Client: What chemical problem does this site on the phage tail protein pose?

Consultant: A binder must cover an exposed hydrophobic patch while satisfying the acidic side chains and backbone groups around it. Every structure and effect here is a model's prediction, and real binding may differ.

Client: The target is MRLQLENAKDKLDLDSVLMTGRGIQVTAGVTGFGLPPIQTRWTERAGDGAVFRSRRARPRDIDLPLTIVGRNRADLQALFSRLASMLAGPCRLRTIEDDGSSWWTTVHWVGGGQYAHGIDTHGPDDNEVDIVITVRAPDPYWTAEKASQKILGGAA

My starting minibinder is DVRPLRAALDFLEEKEDRRRYIRRVRRFFRNGETDARRLVRDFLRDLQRRKGLSSRVYRLDGFIFDLN

Predicted complex (target, then binder):
């Protein structure tokens, strides 16, 4: 499964390091996939237990651990600026399965992306950085892209 | 093909191992190497030595890496 961030102006492949040796790379530890987050309501009984009243799906938070690898420090800064521009407004988080099927949801950047210089920076000339960003999907469900397949149960 | 490379990255639990792997992948592209499965096998063999692991065959996301 590959991940992308996209808007009308740009597309960031989050596997760029594994594809080219440079760019923005999602690492292990993505969270927020699977069943949607829920909120439940209960009424307490006079004795033990409670009565289930309702359940509803809530917005989905997704944590994206990223490594950004530039050819040099200046290239790293340009890659970071490109990411910042993507996150400045709503964008699509797209999942792409090995069979080419894809699913997307609109996300908003809601946190993360800060790093400690010297601690989270690596490589010669500090050309690599590790960050975690958090994005929130107001719609906790995924939209299927109908390109090459009709398989039930996309990434979310 | 990125799939075998991702399978290995997803397998690595420690941040230092992932960082070492990323540097190896960067070198792979810089040197014009093309055998991604050999890259992963060689890295897993090195990891096995460093960690004292005994497994000789790794099944990662449908890929099989035989370290023998």
């Amino acid at each position: 499964m590959r991940l992308q961030l996209e808007n009308a102006k740009d597309k960031l492949d989050l596997d760029s390091v594994l594809m080219t040796g440079r760019g923005i790379q999602v690492t292990a530890g993505v969270t927020g996939f699977g069943l949607p987050p829920i909120q439940t309501r209960w009424t307490e009984r006079a004795g033990d237990g409670a009565v289930f009243r309702s359940r509803r799906a809530r917005p989905r938070d997704i944590d994206l651990p990223l490594t950004i690898v530039g050819r040099n420090r200046a290239d790293l800064q340009a890659l970071f600026s490109r990411l910042a521009s993507m996150l400045a407004g709503p964008c699509r988080l797209r999942t792409i399965e090995d069979d080419g099927s894809s699913w997307w949801t609109t996300v908003h950047w809601v946190g993360g992306g800060q790093y400690a210089h010297g601690i989270d920076t690596h490589g010669p000339d500090d050309n690599e950085v590790d960050i975690v960003i958090t994005v929130r999907a107001p719609d906790p469900y995924w939209t299927a892209e109908k390109a090459s397949q009709k398989i039930l149960g996309g990434a979310a | 093909d990125v799939r075998p490379l991702r399978a290995a990255l997803d397998f690595l639990e420690e941040k230092e191992d992932r960082r070492r792997y990323i540097r190896r992948v960067r070198r792979f592209f810089r040197n014009g190497e093309t055998d991604a499965r050999r890259l992963v096998r060689d890295f897993l063999r090195d990891l096995q030595r460093r960690k004292g692991l005994s497994s000789r065959v790794y099944r990662l996301d449908g890929f099989i890496f035989d370290l023998n």

Binder L12, in a loop, grazes target A28, and R23, in helix 2, grazes target E128. Should I prioritize L12→F + R23→S?

Consultant: No, predicted binding falls, so the starting design remains our template. The candidate has no reliable placement, and such faint contacts don't explain the loss.

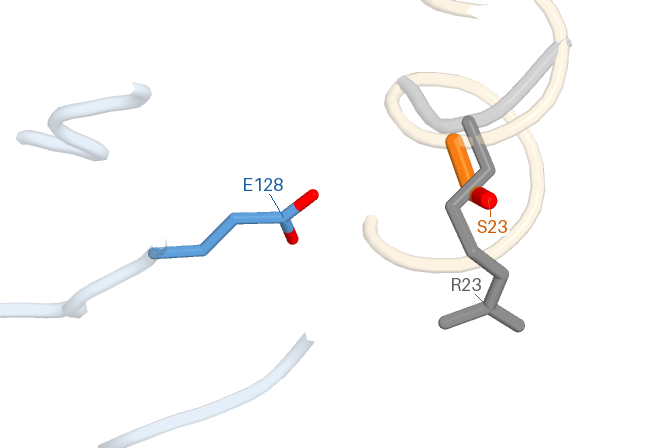
R23→S beside target E128, with the old side chain gray, the new one orange and target residues blue. Here and below, any dashes link polar atoms that lie close in one sampled model; some don't hold up in repeat predictions, and the text doesn't count them.

Client: In helix 1, L9 rests on target L18. In helix 2, Y21 brushes that leucine and I22 meets target V17. Gain, loss or no change from L9→P + Y21→F + I22→V?

Consultant: A large predicted loss, with no dependable pose. Proline probably disrupts helix 1, though the changes can't be separated.

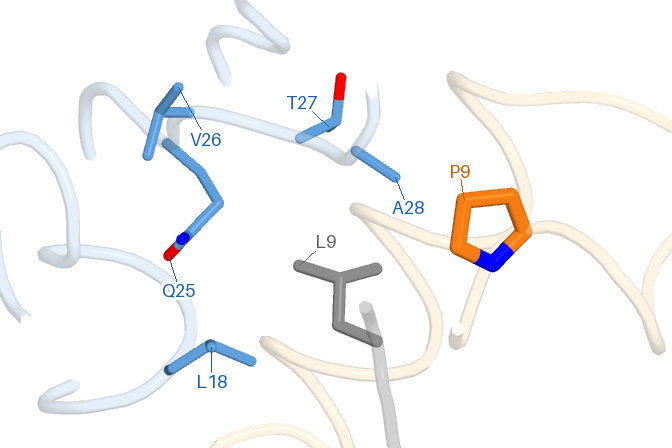
L9→P overlaid on the template's pose, near target L18, Q25 and T27.

Client: R6, in helix 1, forms a salt bridge with target D15. Any binding penalty from R6→N?

Consultant: Yes, a predicted penalty, and the docking becomes uncertain. Asparagine is short and neutral, so it likely can't replace that charge pairing.

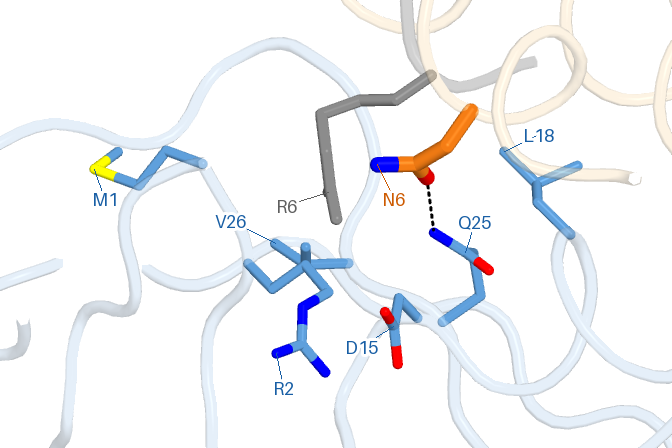
R6→N near target M1, R2, D15 and L18.

Client: V2, in helix 1, lies against target L18 and M19, and V25 reaches the same leucine from helix 2. Is V2→A + V25→A worth prioritizing?

Consultant: No, expected binding falls sharply, and no clear pose emerges. The alanines are probably too small to cover the patch together.

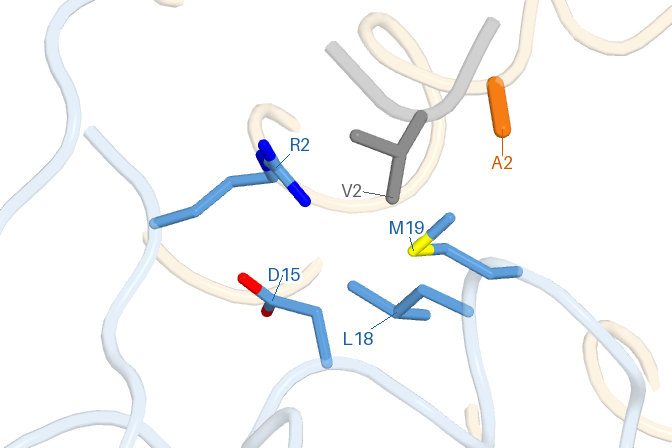
V2→A overlaid on the template's pose, near target L18 and M19.

Client: Y21 only skims target L18. Gain, loss or no change from Y21→N?

Consultant: A large computed loss, leaving the placement unresolved. That light contact hardly explains it; perhaps the aromatic ring supports the binder's own fold.

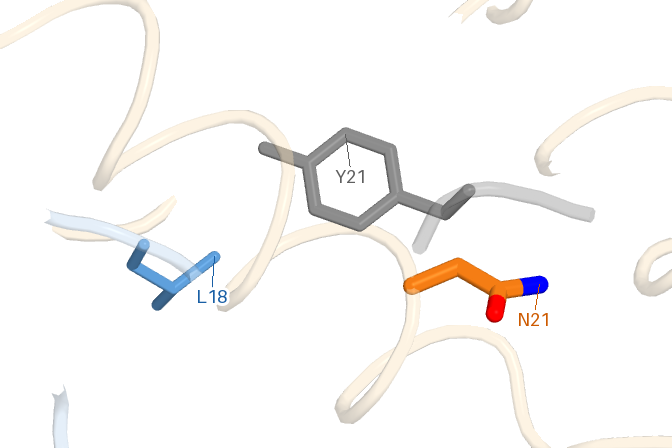
Y21→N overlaid on the template's pose, beside target L18.

Client: R19, in helix 2, leans on and hydrogen-bonds to target H122, and pairs with target D130. Any penalty from R19→A?

Consultant: Yes, modelled binding weakens, with no trustworthy pose. Alanine's side chain offers neither charge nor hydrogen bonding, which probably accounts for it.

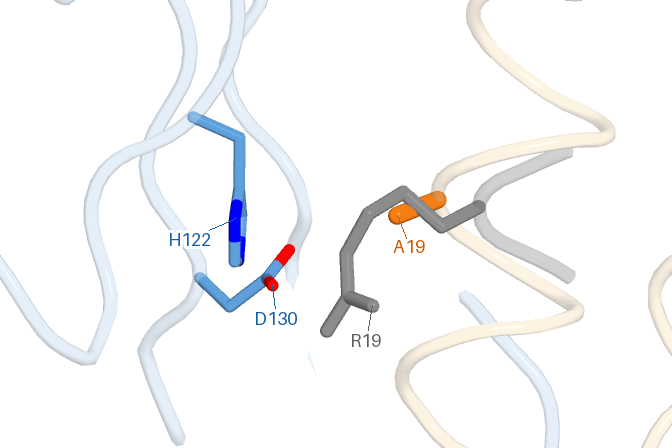
R19→A beside target H122 and D130.

Client: L9 touches target L18, while F29, in helix 2, covers target L18 through G21. Should I prioritize L9→I + F29→L?

Consultant: No, predicted binding falls and the arrangement is uncertain. Both replacements are hydrophobic, so shape may matter at one or both positions.

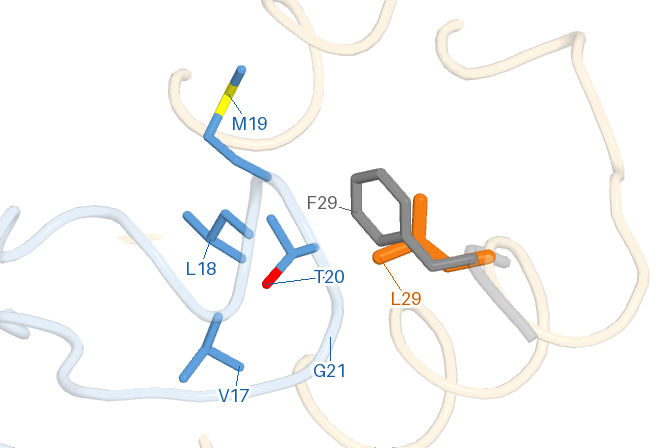
F29→L beside target V17 through G21.

Client: F29 covers that stretch, whereas binder loop residue D61 makes no lasting target contact. Gain, loss or no change from F29→R + D61→G?

Consultant: A predicted gain, and this becomes the template. R29 lies along target M19, T20 and G21 and hydrogen-bonds to the backbone of target L18 and M19. Arginine plausibly suits the exposed carbonyls at this helix end, though G61 may contribute.

Elsewhere, binder K15 gains a salt bridge with target D120, binder R26 bonds to the backbone of target G21, and binder I22 shifts from target V17 to T67.

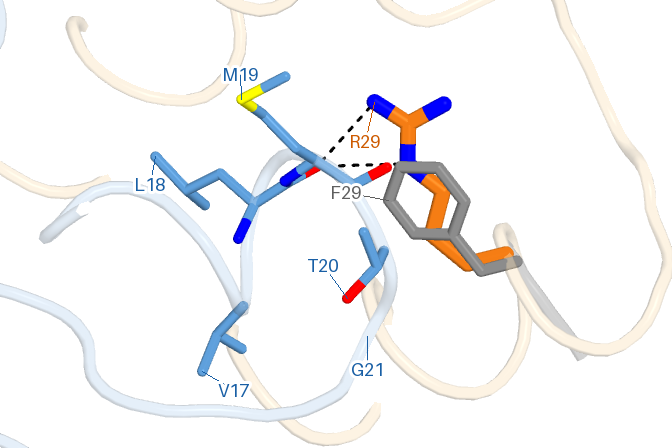
F29→R beside target V17 through G21.

Client: In helix 1, L5 presses on target L18, and R6 pairs with target D15. Any penalty from L5→N + R6→Y?

Consultant: Yes, a heavy one is expected, with no settled pose. Giving up hydrophobic cover and a salt bridge together is the likely cause.

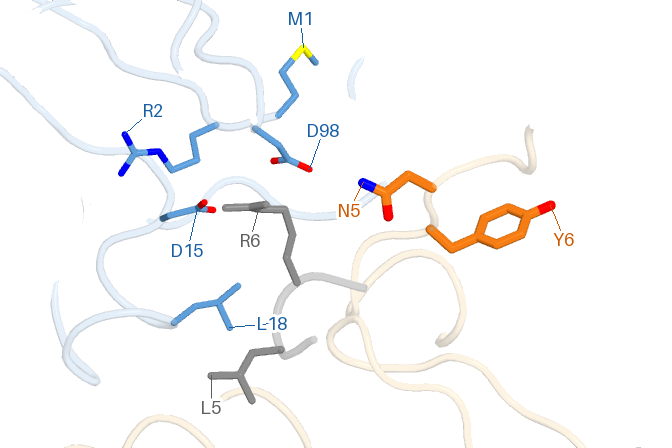
L5→N + R6→Y overlaid on the template's pose, near target D15 and L18.

Client: R29 bonds to the backbone of target L18 and M19. Does R29→Q deserve priority?

Consultant: No, computed binding falls. Yet glutamine keeps the same bonds and packing, binder K15 adds contacts with target I119 and H122, and binder R18 meets target T27. The contacts don't explain the drop; arginine's charge may help near this acidic surface.

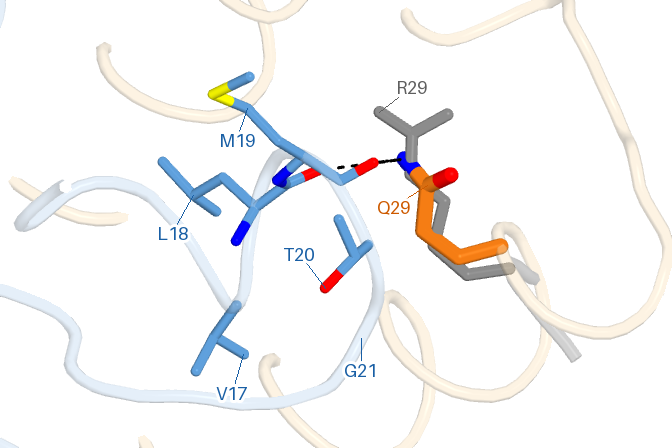
R29→Q beside target V17 through G21.

Client: L5 touches target L18, R6 pairs with target D15, and L9 now spans target L18, Q25 and T27. Gain, loss or no change from L5→E + R6→L + L9→F?

Consultant: A large predicted loss, without a credible placement. An acid against the patch, the missing salt bridge or crowding by phenylalanine could each contribute.

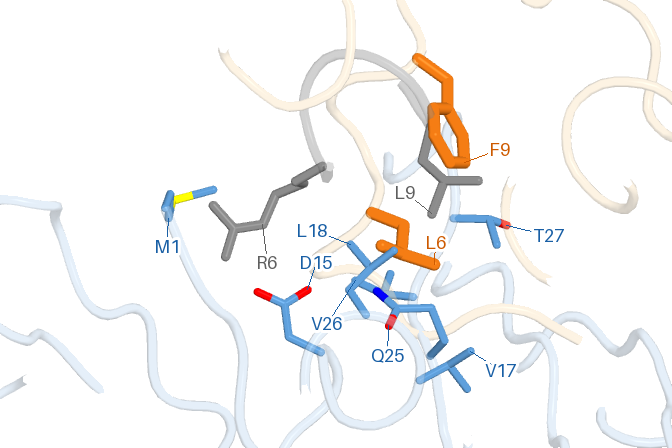
R6→L + L9→F overlaid on the template's pose, near target D15, L18 and T27.

Client: V25 sits against target L18. Any penalty from V25→E?

Consultant: Yes, a severe modelled penalty, and the pose is undetermined. Burying a carboxylate against leucine probably strips away its water without supplying a partner.

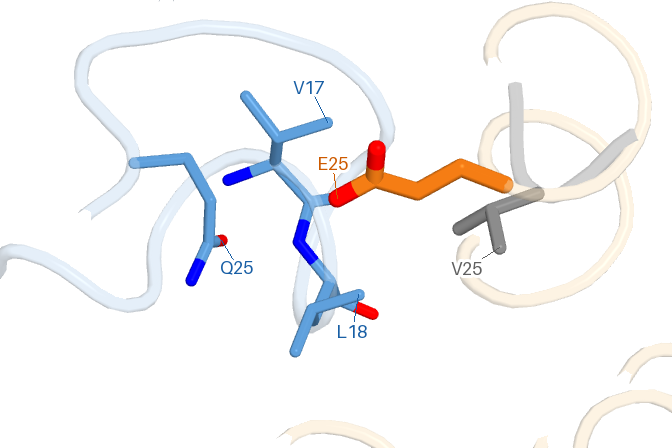
V25→E overlaid on the template's pose, near target V17, L18 and Q25.

Client: R6 pairs with target D15, and I22 rests on target T67. Should I prioritize R6→W + I22→K?

Consultant: No, expected binding drops steeply, with no reliable docking. Tryptophan cannot keep the salt bridge, and lysine may put charge where nonpolar packing is needed.

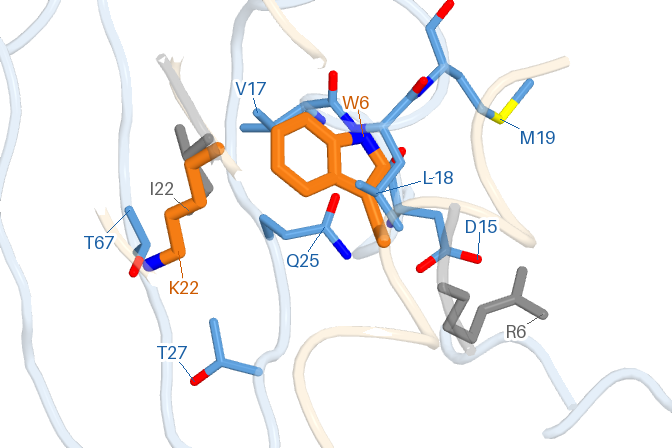
R6→W + I22→K overlaid on the template's pose, near target D15, V17 and T67.

Client: I22 touches target T67, while R26, also in helix 2, contacts target G21 and V69 and pairs with target E128. Gain, loss or no change from I22→E + R26→W?

Consultant: A large computed loss, with no convincing pose. The pair removes a salt bridge and adds an acid near an acidic surface; either could be responsible.

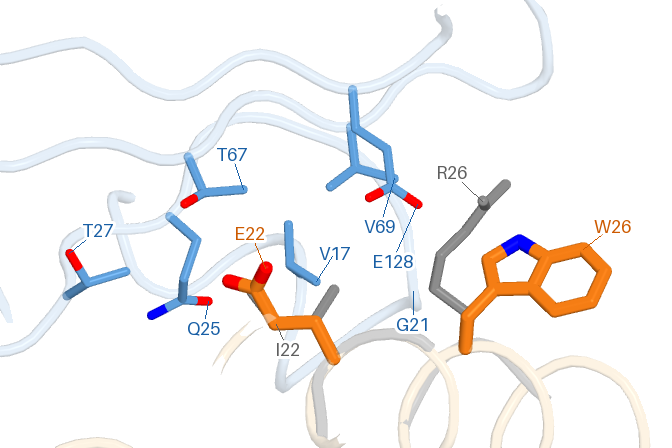
I22→E + R26→W overlaid on the template's pose, near target G21, T67, V69 and E128.

Client: D10, in helix 1, just reaches target A28. Any penalty from D10→Q?

Consultant: None; it's a predicted bonus, and this becomes the template. Q10 hydrogen-bonds to the backbone of target T27, and binder I22 returns from target T67 to V17. Glutamine's longer reach and ability to donate a hydrogen bond probably help, as may removing a negative charge.

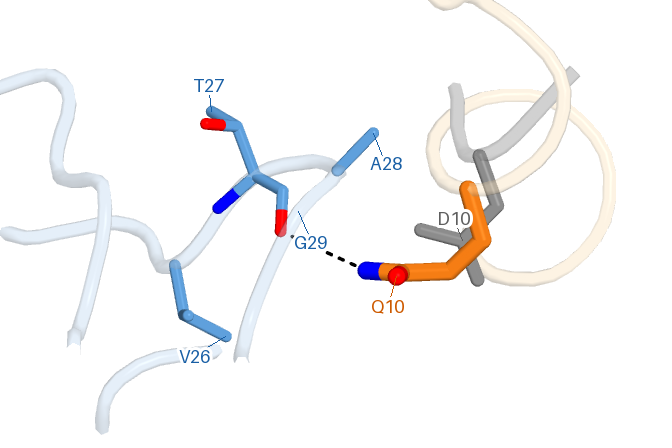
D10→Q beside target V26 through G29.

Client: Y21 brushes target L18, while A36 and Q48, in helix 3, have no persistent target contact. Should I prioritize Y21→F + A36→P + Q48→V?

Consultant: Yes, predicted binding rises, and all three are kept. F21 still only grazes target L18, and the others remain outside the interface, so contacts don't explain the gain. An effect on the binder's fold is possible, but no single change can be credited.

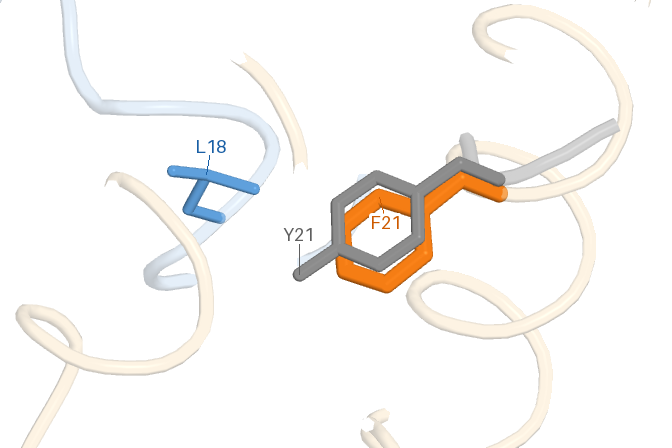
Y21→F beside target L18.

Client: Which candidate is best overall?

Consultant: That last one, carrying D10→Q + Y21→F + F29→R + A36→P + Q48→V + D61→G. It is predicted to bind far better than the start, with a confidently modelled interface, although Q10's hydrogen bond is not among its steady contacts. Its sequence is DVRPLRAALQFLEEKEDRRRFIRRVRRFRRNGETDPRRLVRDFLRDLVRRKGLSSRVYRLGGFIFDLN

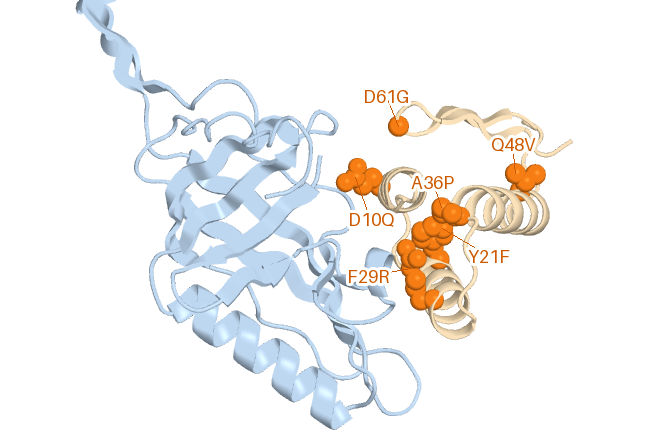
The final complex, with the target pale blue, the binder pale orange and side chains that differ from the start as orange spheres.

Client: So what does this target want from a binder?

Consultant: The predictions favor hydrophobic cover over target V17, L18 and M19, supplied by binder V2, L5, L9, I22 and V25. Around it they favor long, positive side chains: R6 for target D15, K15 for target D120 and D130, R19 for target H122, and R26 for target E128.

At binder position 29, arginine meets the target's backbone and fares better than glutamine. Glutamine is preferred to aspartate at 10, and an aromatic ring to asparagine at 21. The predictions discourage putting charge on the hydrophobic patch and removing the arginines around it. Less certainly, since those changes came in combination, they also argue against shrinking the covering side chains or placing proline within helix 1.